Client: The target is a peptidase from Flavobacteriaceae, possibly just one domain: MQFELEELDKVLIAASAVIPVFGFKEWHYTNLSGILLYPDNFNEDMQFSSKDNSRNIGGIVGNGRFEKQMILSKKALYHGFKNTTDKSNTGIHEFVHLIDKLDDRTDGVPERLMEHQYAIPWLNLIHKEMEAINDNHSDIRKYGGTNQAEFFAVASEYFFERADLLKRKHPELYGMLVECFRQEPST

The starting design is a 67-residue minibinder: MTLRELAEKMFEIQRRINDGEDAKEAVEEFEEDLKEFKEDNDLDDPKDRILFNALLAMARVFAPALR

Folding the sequences together gives this model.
């Protein structure tokens, strides 16, 4: 089901893959062997019925038959770079899941990125932030309140897309994500 | 300068950084090229705007990595 990639598709996939890991000297997605793009012929008559509480319908990181595959909607990929203010980027979201999945669990604690002494502070912060989301006291997308893995991915989208705003609204979260990604995207 | 040429510069910078080569001047030039492109073009075509936004996002990660 893989379509021939356009040059723009290649640039957007490259940006999505590189942005989260650029703070590291060398990075290899050893858990990725292919990327499957859905055709961009989806419209409202043919769209999948809407929300899956456990994952974004614009992309998934595969299991089983699709292990080591990332599946993306071309529409969602393009939207992530078209709208730079809505704190949403499906491409970044799914690559962050791949980073998180390297410890054989998608649990919102990316062991490859985080030293052991920071795991407890990180989990405490996640729980605090997810409570705020679920109580409607946060500007972080509601999907980030679903579970820890989705929180990490959603917070990372916010971090890379609206870094100055994240730093202002969520300074502790921003600081932990700086340590996690080894990047300071806020000016 | 065209969006294709800007994308080619982005990939060359990425290659230089990955290979451990000096890219500081290339990143500074890339940032200026993006600024000039934005000033000189309306970016009315949605595909052009999407590509430009991706290139700008890459510039924002390139610059801190060199410091």
């Amino acid at each position: 089901m893989q379509f021939e990639l356009e040059e723009l598709d290649k640039v957007l996939i490259a940006a999505s893959a590189v942005i989260p890991v650029f703070g590291f000297k060398e990075w290899h997605y050893t858990n990725l062997s292919g990327i499957l793009l859905y055709p961009d012929n989806f419209n409202e008559d043919m769209q999948f019925s809407s929300k899956d509480n456990s994952r974004n319908i614009g992309g998934i990181v595969g299991n089983g038959r699709f292990e080591k595959q990332m599946i993306l909607s071309k529409k969602a990929l393009y939207h992530g770079f078209k709208n730079t203010t809505d704190k949403s980027n499906t491409g970044i979201h799914e690559f962050v899941h791949l980073i998180d999945k390297l410890d054989d669990r998608t649990d919102g604690v990316p062991e490859r990125l985080m030293e052991h002494q920071y795991a407890i502070p990180w989990l405490n912060l996640i729980h605090k932030e997810m409570e705020a989301i679920n109580d409607n006291h946060s500007d972080i997308r509601k999907y980030g309140g679903t579970n820890q893995a989705e929180f990490f991915a959603v917070a990372s989208e916010y971090f890379f897309e609206r870094a100055d705003l994240l730093k202002r609204k969520h300074p502790e979260l921003y600081g932990m994500l700086v340590e996690c990604f080894r990047q300071e995207p806020s000016t | 300068m065209t969006l294709r040429e800007l994308a080619e510069k982005m990939f060359e910078i990425q290659r230089r950084i990955n290979d451990g080569e000096d890219a500081k001047e290339a990143v500074e030039e890339f940032e200026e090229d993006l600024k000039e492109f934005k000033e000189d073009n309306d970016l009315d075509d949605p595909k052009d705007r999407i590509l430009f936004n991706a290139l700008l996002a890459m510039a924002r990660v390139f610059a801190p990595a060199l410091r």

What is the site like?

Consultant: It is mostly helical and hydrophobic. The binder's third helix runs from the target's Leu8, Leu12, Tyr78 and Phe81 across Ala15, Val18 and Ile19 to Phe22, with the first helix alongside. All structures and outcomes here are model predictions, untested by experiment. Each candidate is compared with the template, the best design so far.

Client: What does the binder's Asp19→Asn do? Asp19 has no steady target contact.

Consultant: Predicted affinity is essentially unchanged, so the template stays. Asn19 makes no lasting contact either, suggesting this charge matters little.

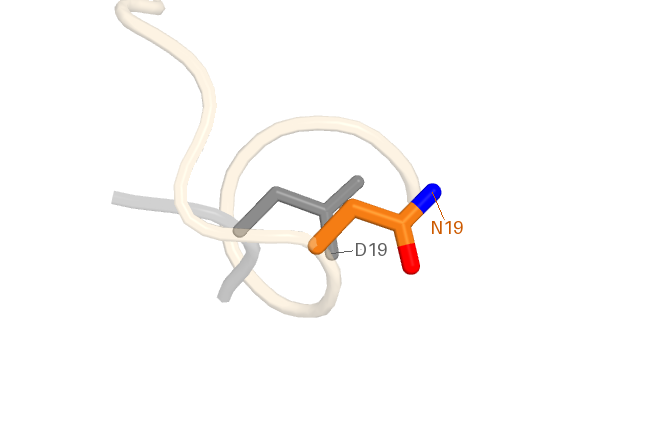
Asp19→Asn, with no target residue near enough to draw; close-ups show old side chains in gray, new ones in orange and target residues in blue. Only one of the repeated predictions is pictured each time, with dashes for its possible hydrogen bonds; only those that persist from model to model count as bonds in the text.

Client: Ile50 nestles among the target's Leu12, Tyr78, Phe81 and Lys82. What about Ile50→Tyr?

Consultant: That is predicted to destabilize the complex. Tyr50 keeps the other three contacts but loses Leu12. A long, flat ring probably fits this pocket less well than compact isoleucine.

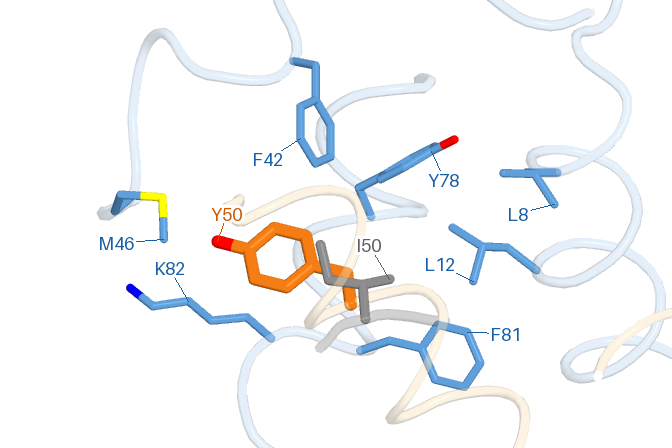
Ile50→Tyr amid target residues including Leu12, Tyr78, Phe81 and Lys82.

Client: And Ile50→Val in that pocket, plus Phe62→Leu, where the binder's ring meets the target's Phe22?

Consultant: Predicted affinity falls. Val50 loses the target's Phe81, while Leu62 still reaches Phe22. Both side chains shrink, so either could loosen the packing.

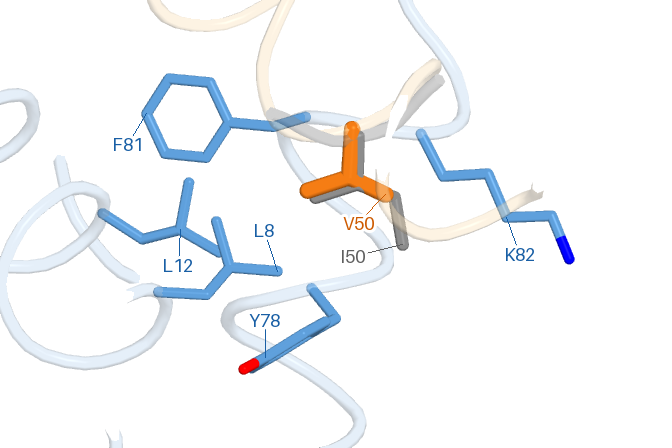
Ile50→Val with the target's Leu8, Leu12, Tyr78, Phe81 and Lys82.

Client: Asn53 hydrogen-bonds to the backbone of the target's Phe81 and rests against Thr84. How does Asn53→Tyr fare?

Consultant: It is far inferior by the score, and no reliable binding pose emerges. Tyrosine probably cannot reproduce the short amide's hydrogen bond, and may crowd the site.

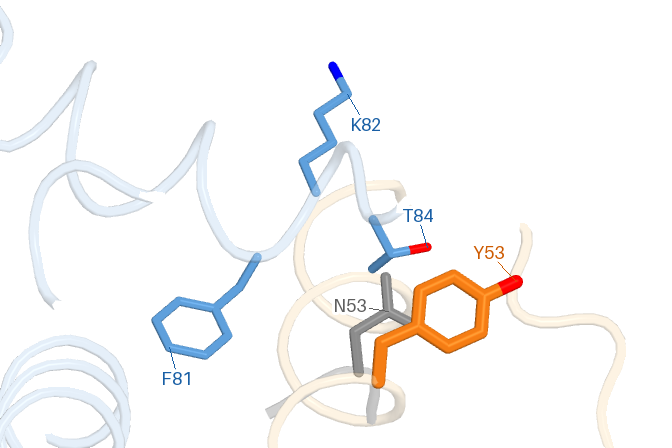
Asn53→Tyr laid onto the earlier pose, near the target's Phe81, Lys82 and Thr84.

Client: Met10 only grazes the target's Val11. What happens with Met10→Tyr?

Consultant: Predicted affinity decreases. Tyr10 just brushes the target's Ala14 and Val18, apparently adding bulk without useful packing.

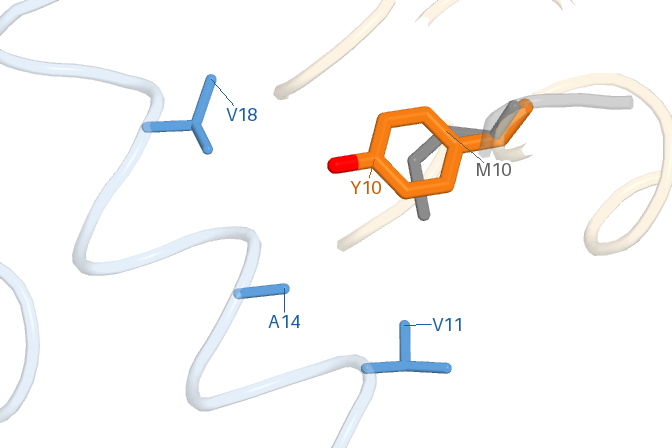
Met10→Tyr near the target's Val11, Ala14 and Val18.

Client: What about Ile50→Leu, in the pocket of the target's Leu12, Tyr78, Phe81 and Lys82?

Consultant: Predicted affinity falls sharply, and the binder can no longer be placed with confidence. Leucine matches isoleucine in size but branches farther from the backbone. Taken with tyrosine and valine, that suggests a pocket sensitive to exact shape.

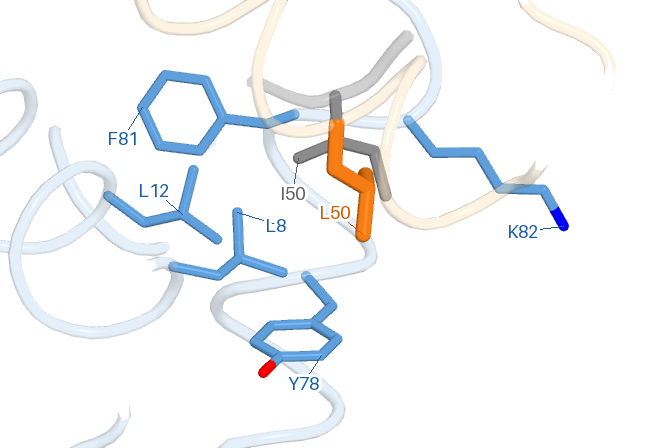
Ile50→Leu with the target's Leu8, Leu12, Tyr78, Phe81 and Lys82.

Client: Leu51 lies against the target's Leu8 and Val11. What does Leu51→Glu give?

Consultant: It is predicted to stabilize the complex and becomes the template. Glu51 keeps only Leu8, but the binder's Lys47 gains a salt bridge to the target's Glu6. The binder's Arg4 and Phe11 also settle against the target's Glu7 and Lys10, respectively. Glutamate may help orient Lys47, one helical turn away, while its stem still covers Leu8.

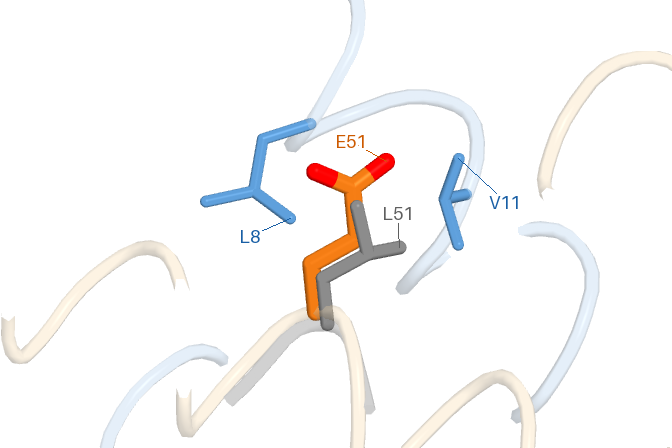
Leu51→Glu beside the target's Leu8 and Val11.

Client: Arg4 forms a salt bridge with the target's Glu7, and Ile17 contacts its Phe22. How about Arg4→Leu with Ile17→Leu?

Consultant: The pair is inferior by the score. Leu4 hardly reaches Glu7, while Leu17 retains Phe22. Losing the charge pair is a plausible cause, though neither change is isolated.

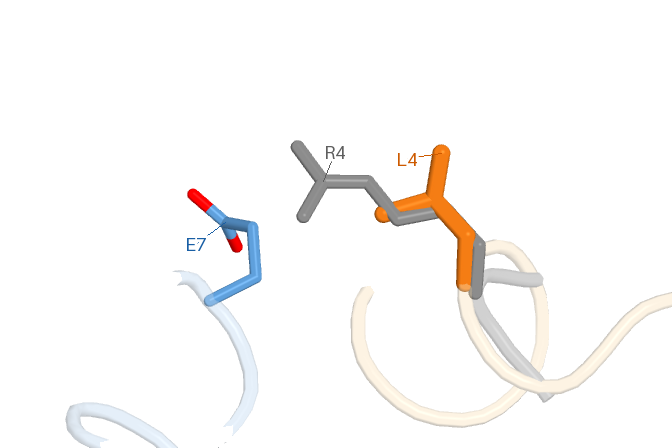
Arg4→Leu beside the target's Glu7.

Client: Val61 sits against the target's Ile19 and Phe22. And Val61→Leu?

Consultant: Predicted affinity decreases. Leu61 keeps both partners, but the binder's Arg4 loses its salt bridge to the target's Glu7. The larger side chain may nudge the binder out of position.

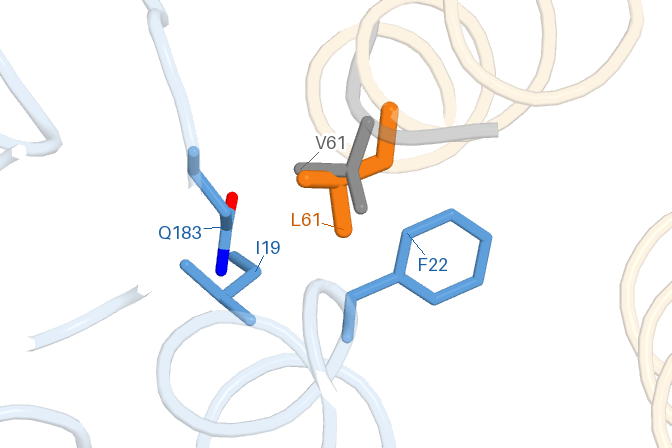
Val61→Leu with the target's Ile19, Phe22 and Gln183.

Client: What about Ile17→Val, against the target's Phe22, with Glu28→Arg, where the binder has no steady contact?

Consultant: Predicted affinity rises, and both enter the template. Val17 still meets Phe22, Arg28 finds no steady partner, and the binder's Phe11 leaves the target's Lys10. These contacts don't explain the gain, and neither change can take sole credit.

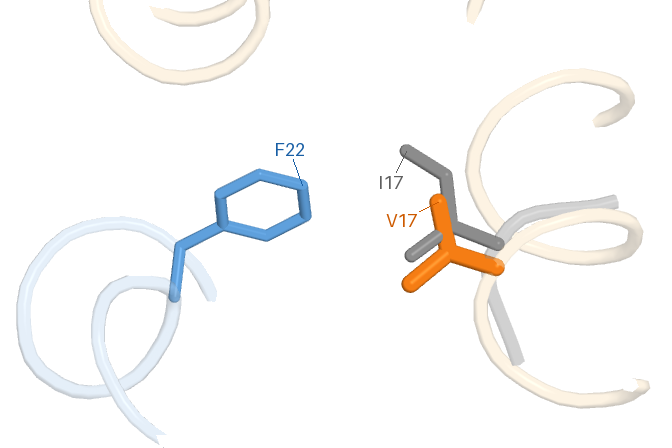
Ile17→Val beside the target's Phe22.

Client: Arg49 now has no steady target contact, and Glu51 touches the target's Leu8. What do Arg49→Gln and Glu51→Gln do together?

Consultant: They are predicted to destabilize the complex. Gln49 stays unengaged, Gln51 keeps Leu8, and the binder's Ile50 reaches Leu8 too. Charge may matter at either position, but the contacts show no clear cause.

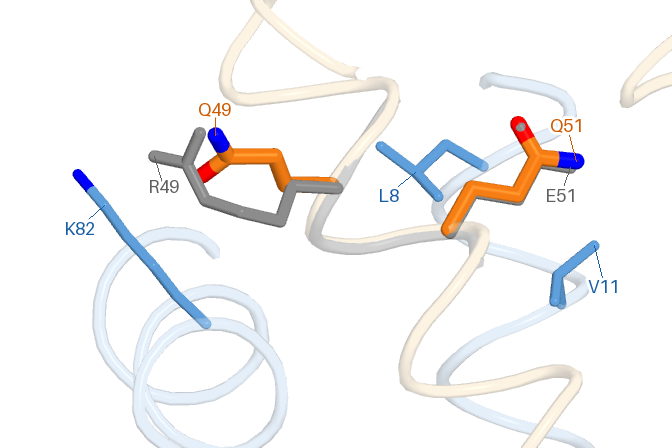
Glu51→Gln and Arg49→Gln near the target's Leu8, Val11 and Lys82.

Client: Ala65 also meets the target's Phe22. What comes of Ala65→Leu?

Consultant: Predicted affinity increases, so Leu65 joins the template. It contacts the same ring, probably covering more of it, with room to spare near the helix end.

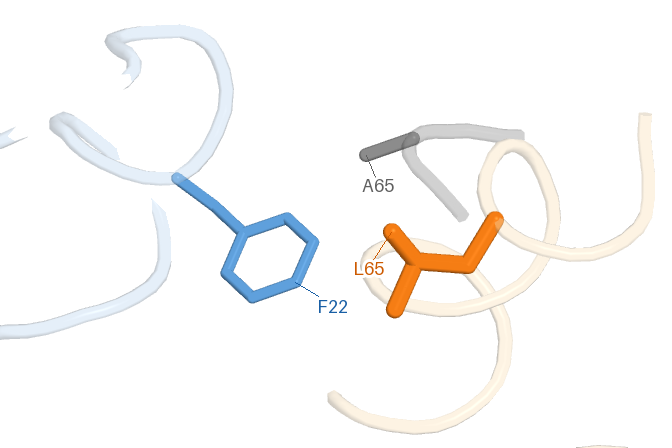
Ala65→Leu beside the target's Phe22.

Client: How about Glu51→Val with Phe62→Leu? The old residues touch the target's Leu8 and Phe22, respectively.

Consultant: This candidate is far inferior by the score. Both contacts persist, and the binder's Arg4 regains a bridge to the target's Glu7, but Lys47 loses its bridge to the target's Glu6. That fits a supporting role for Glu51, although losing the aromatic ring at 62 may also contribute.

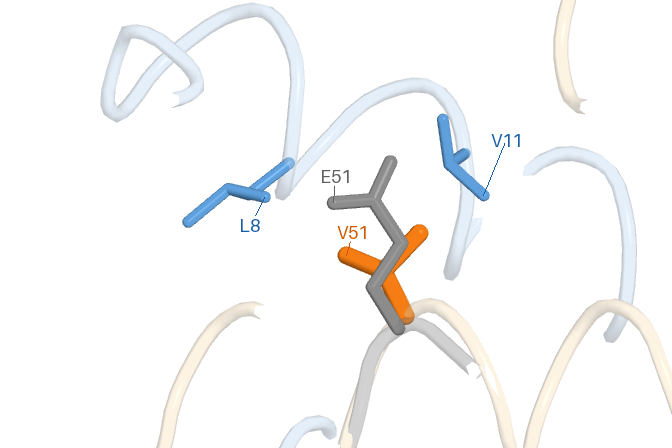
Glu51→Val beside the target's Leu8 and Val11.

Client: Leu55 skims the target's Val11, while Met58 spans its Ala15, Val18 and Ile19. What about Leu55→Gln with Met58→Ala?

Consultant: Predicted affinity decreases steeply. Gln55 has no steady contact, Ala58 scarcely reaches Ile19, and the pose shifts, taking the binder's Phe11 off the target's Val11. Hollowing out the hydrophobic center is the likely cause, though the two changes cannot be separated.

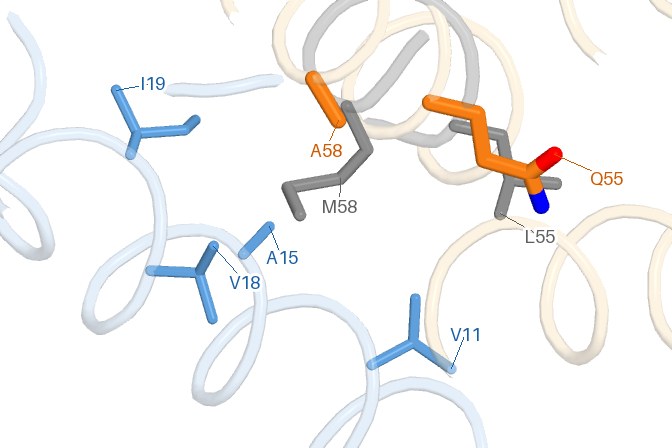
Met58→Ala and Leu55→Gln with the target's Val11, Ala15, Val18 and Ile19.

Client: Ala54 rests on the target's Phe81. What does Ala54→Trp do?

Consultant: It is predicted to destabilize the complex severely. The binder adopts a different pose, with Trp54 against the target's Leu123 and His127 and hydrogen-bonded to the Leu123 backbone. The original site presumably has no room for so large a ring.

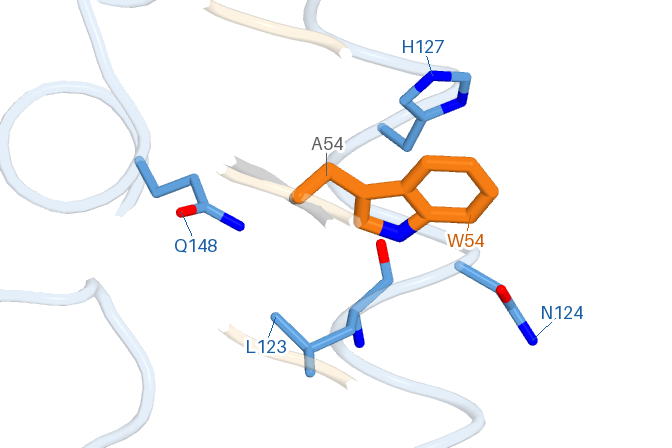
Ala54→Trp, with the old binder laid onto the new pose, near the target's Leu123, Asn124, His127 and Gln148.

Client: Which design is best overall?

Consultant: The template carrying Ile17→Val, Glu28→Arg, Leu51→Glu and Ala65→Leu. It is far superior to the start by the score, with a confidently predicted interface: MTLRELAEKMFEIQRRVNDGEDAKEAVREFEEDLKEFKEDNDLDDPKDRIEFNALLAMARVFAPLLR

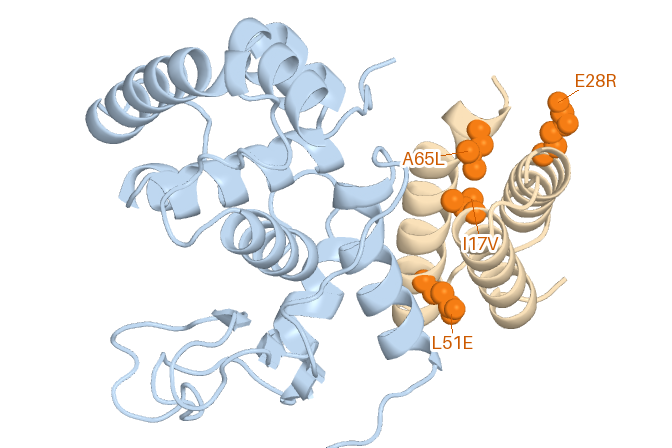
The final complex, with the target pale blue, the binder pale orange and side chains differing from the start as orange spheres.

Client: So what does this target want?

Consultant: The predictions favor a closely fitted hydrophobic face on the third helix. That means isoleucine at 50 for the target's Leu12 and Tyr78 pocket, a small residue at 54 against its Phe81, and probably a long nonpolar one like Met58 across its Ala15, Val18 and Ile19. The binder's Val17, Val61, Phe62 and Leu65 surround the target's Phe22, while Phe11 covers its Val11 and Ala14.

Among polar residues, they favor Asn53 for the backbone hydrogen bond to the target's Phe81, and Glu51 alongside Lys47, which pairs with the target's Glu6. They argue against bulky rings at binder positions 10, 50, 53 and 54, leucine at 50 or 61, and stripping the hydrophobic side chains from 55 and 58 together.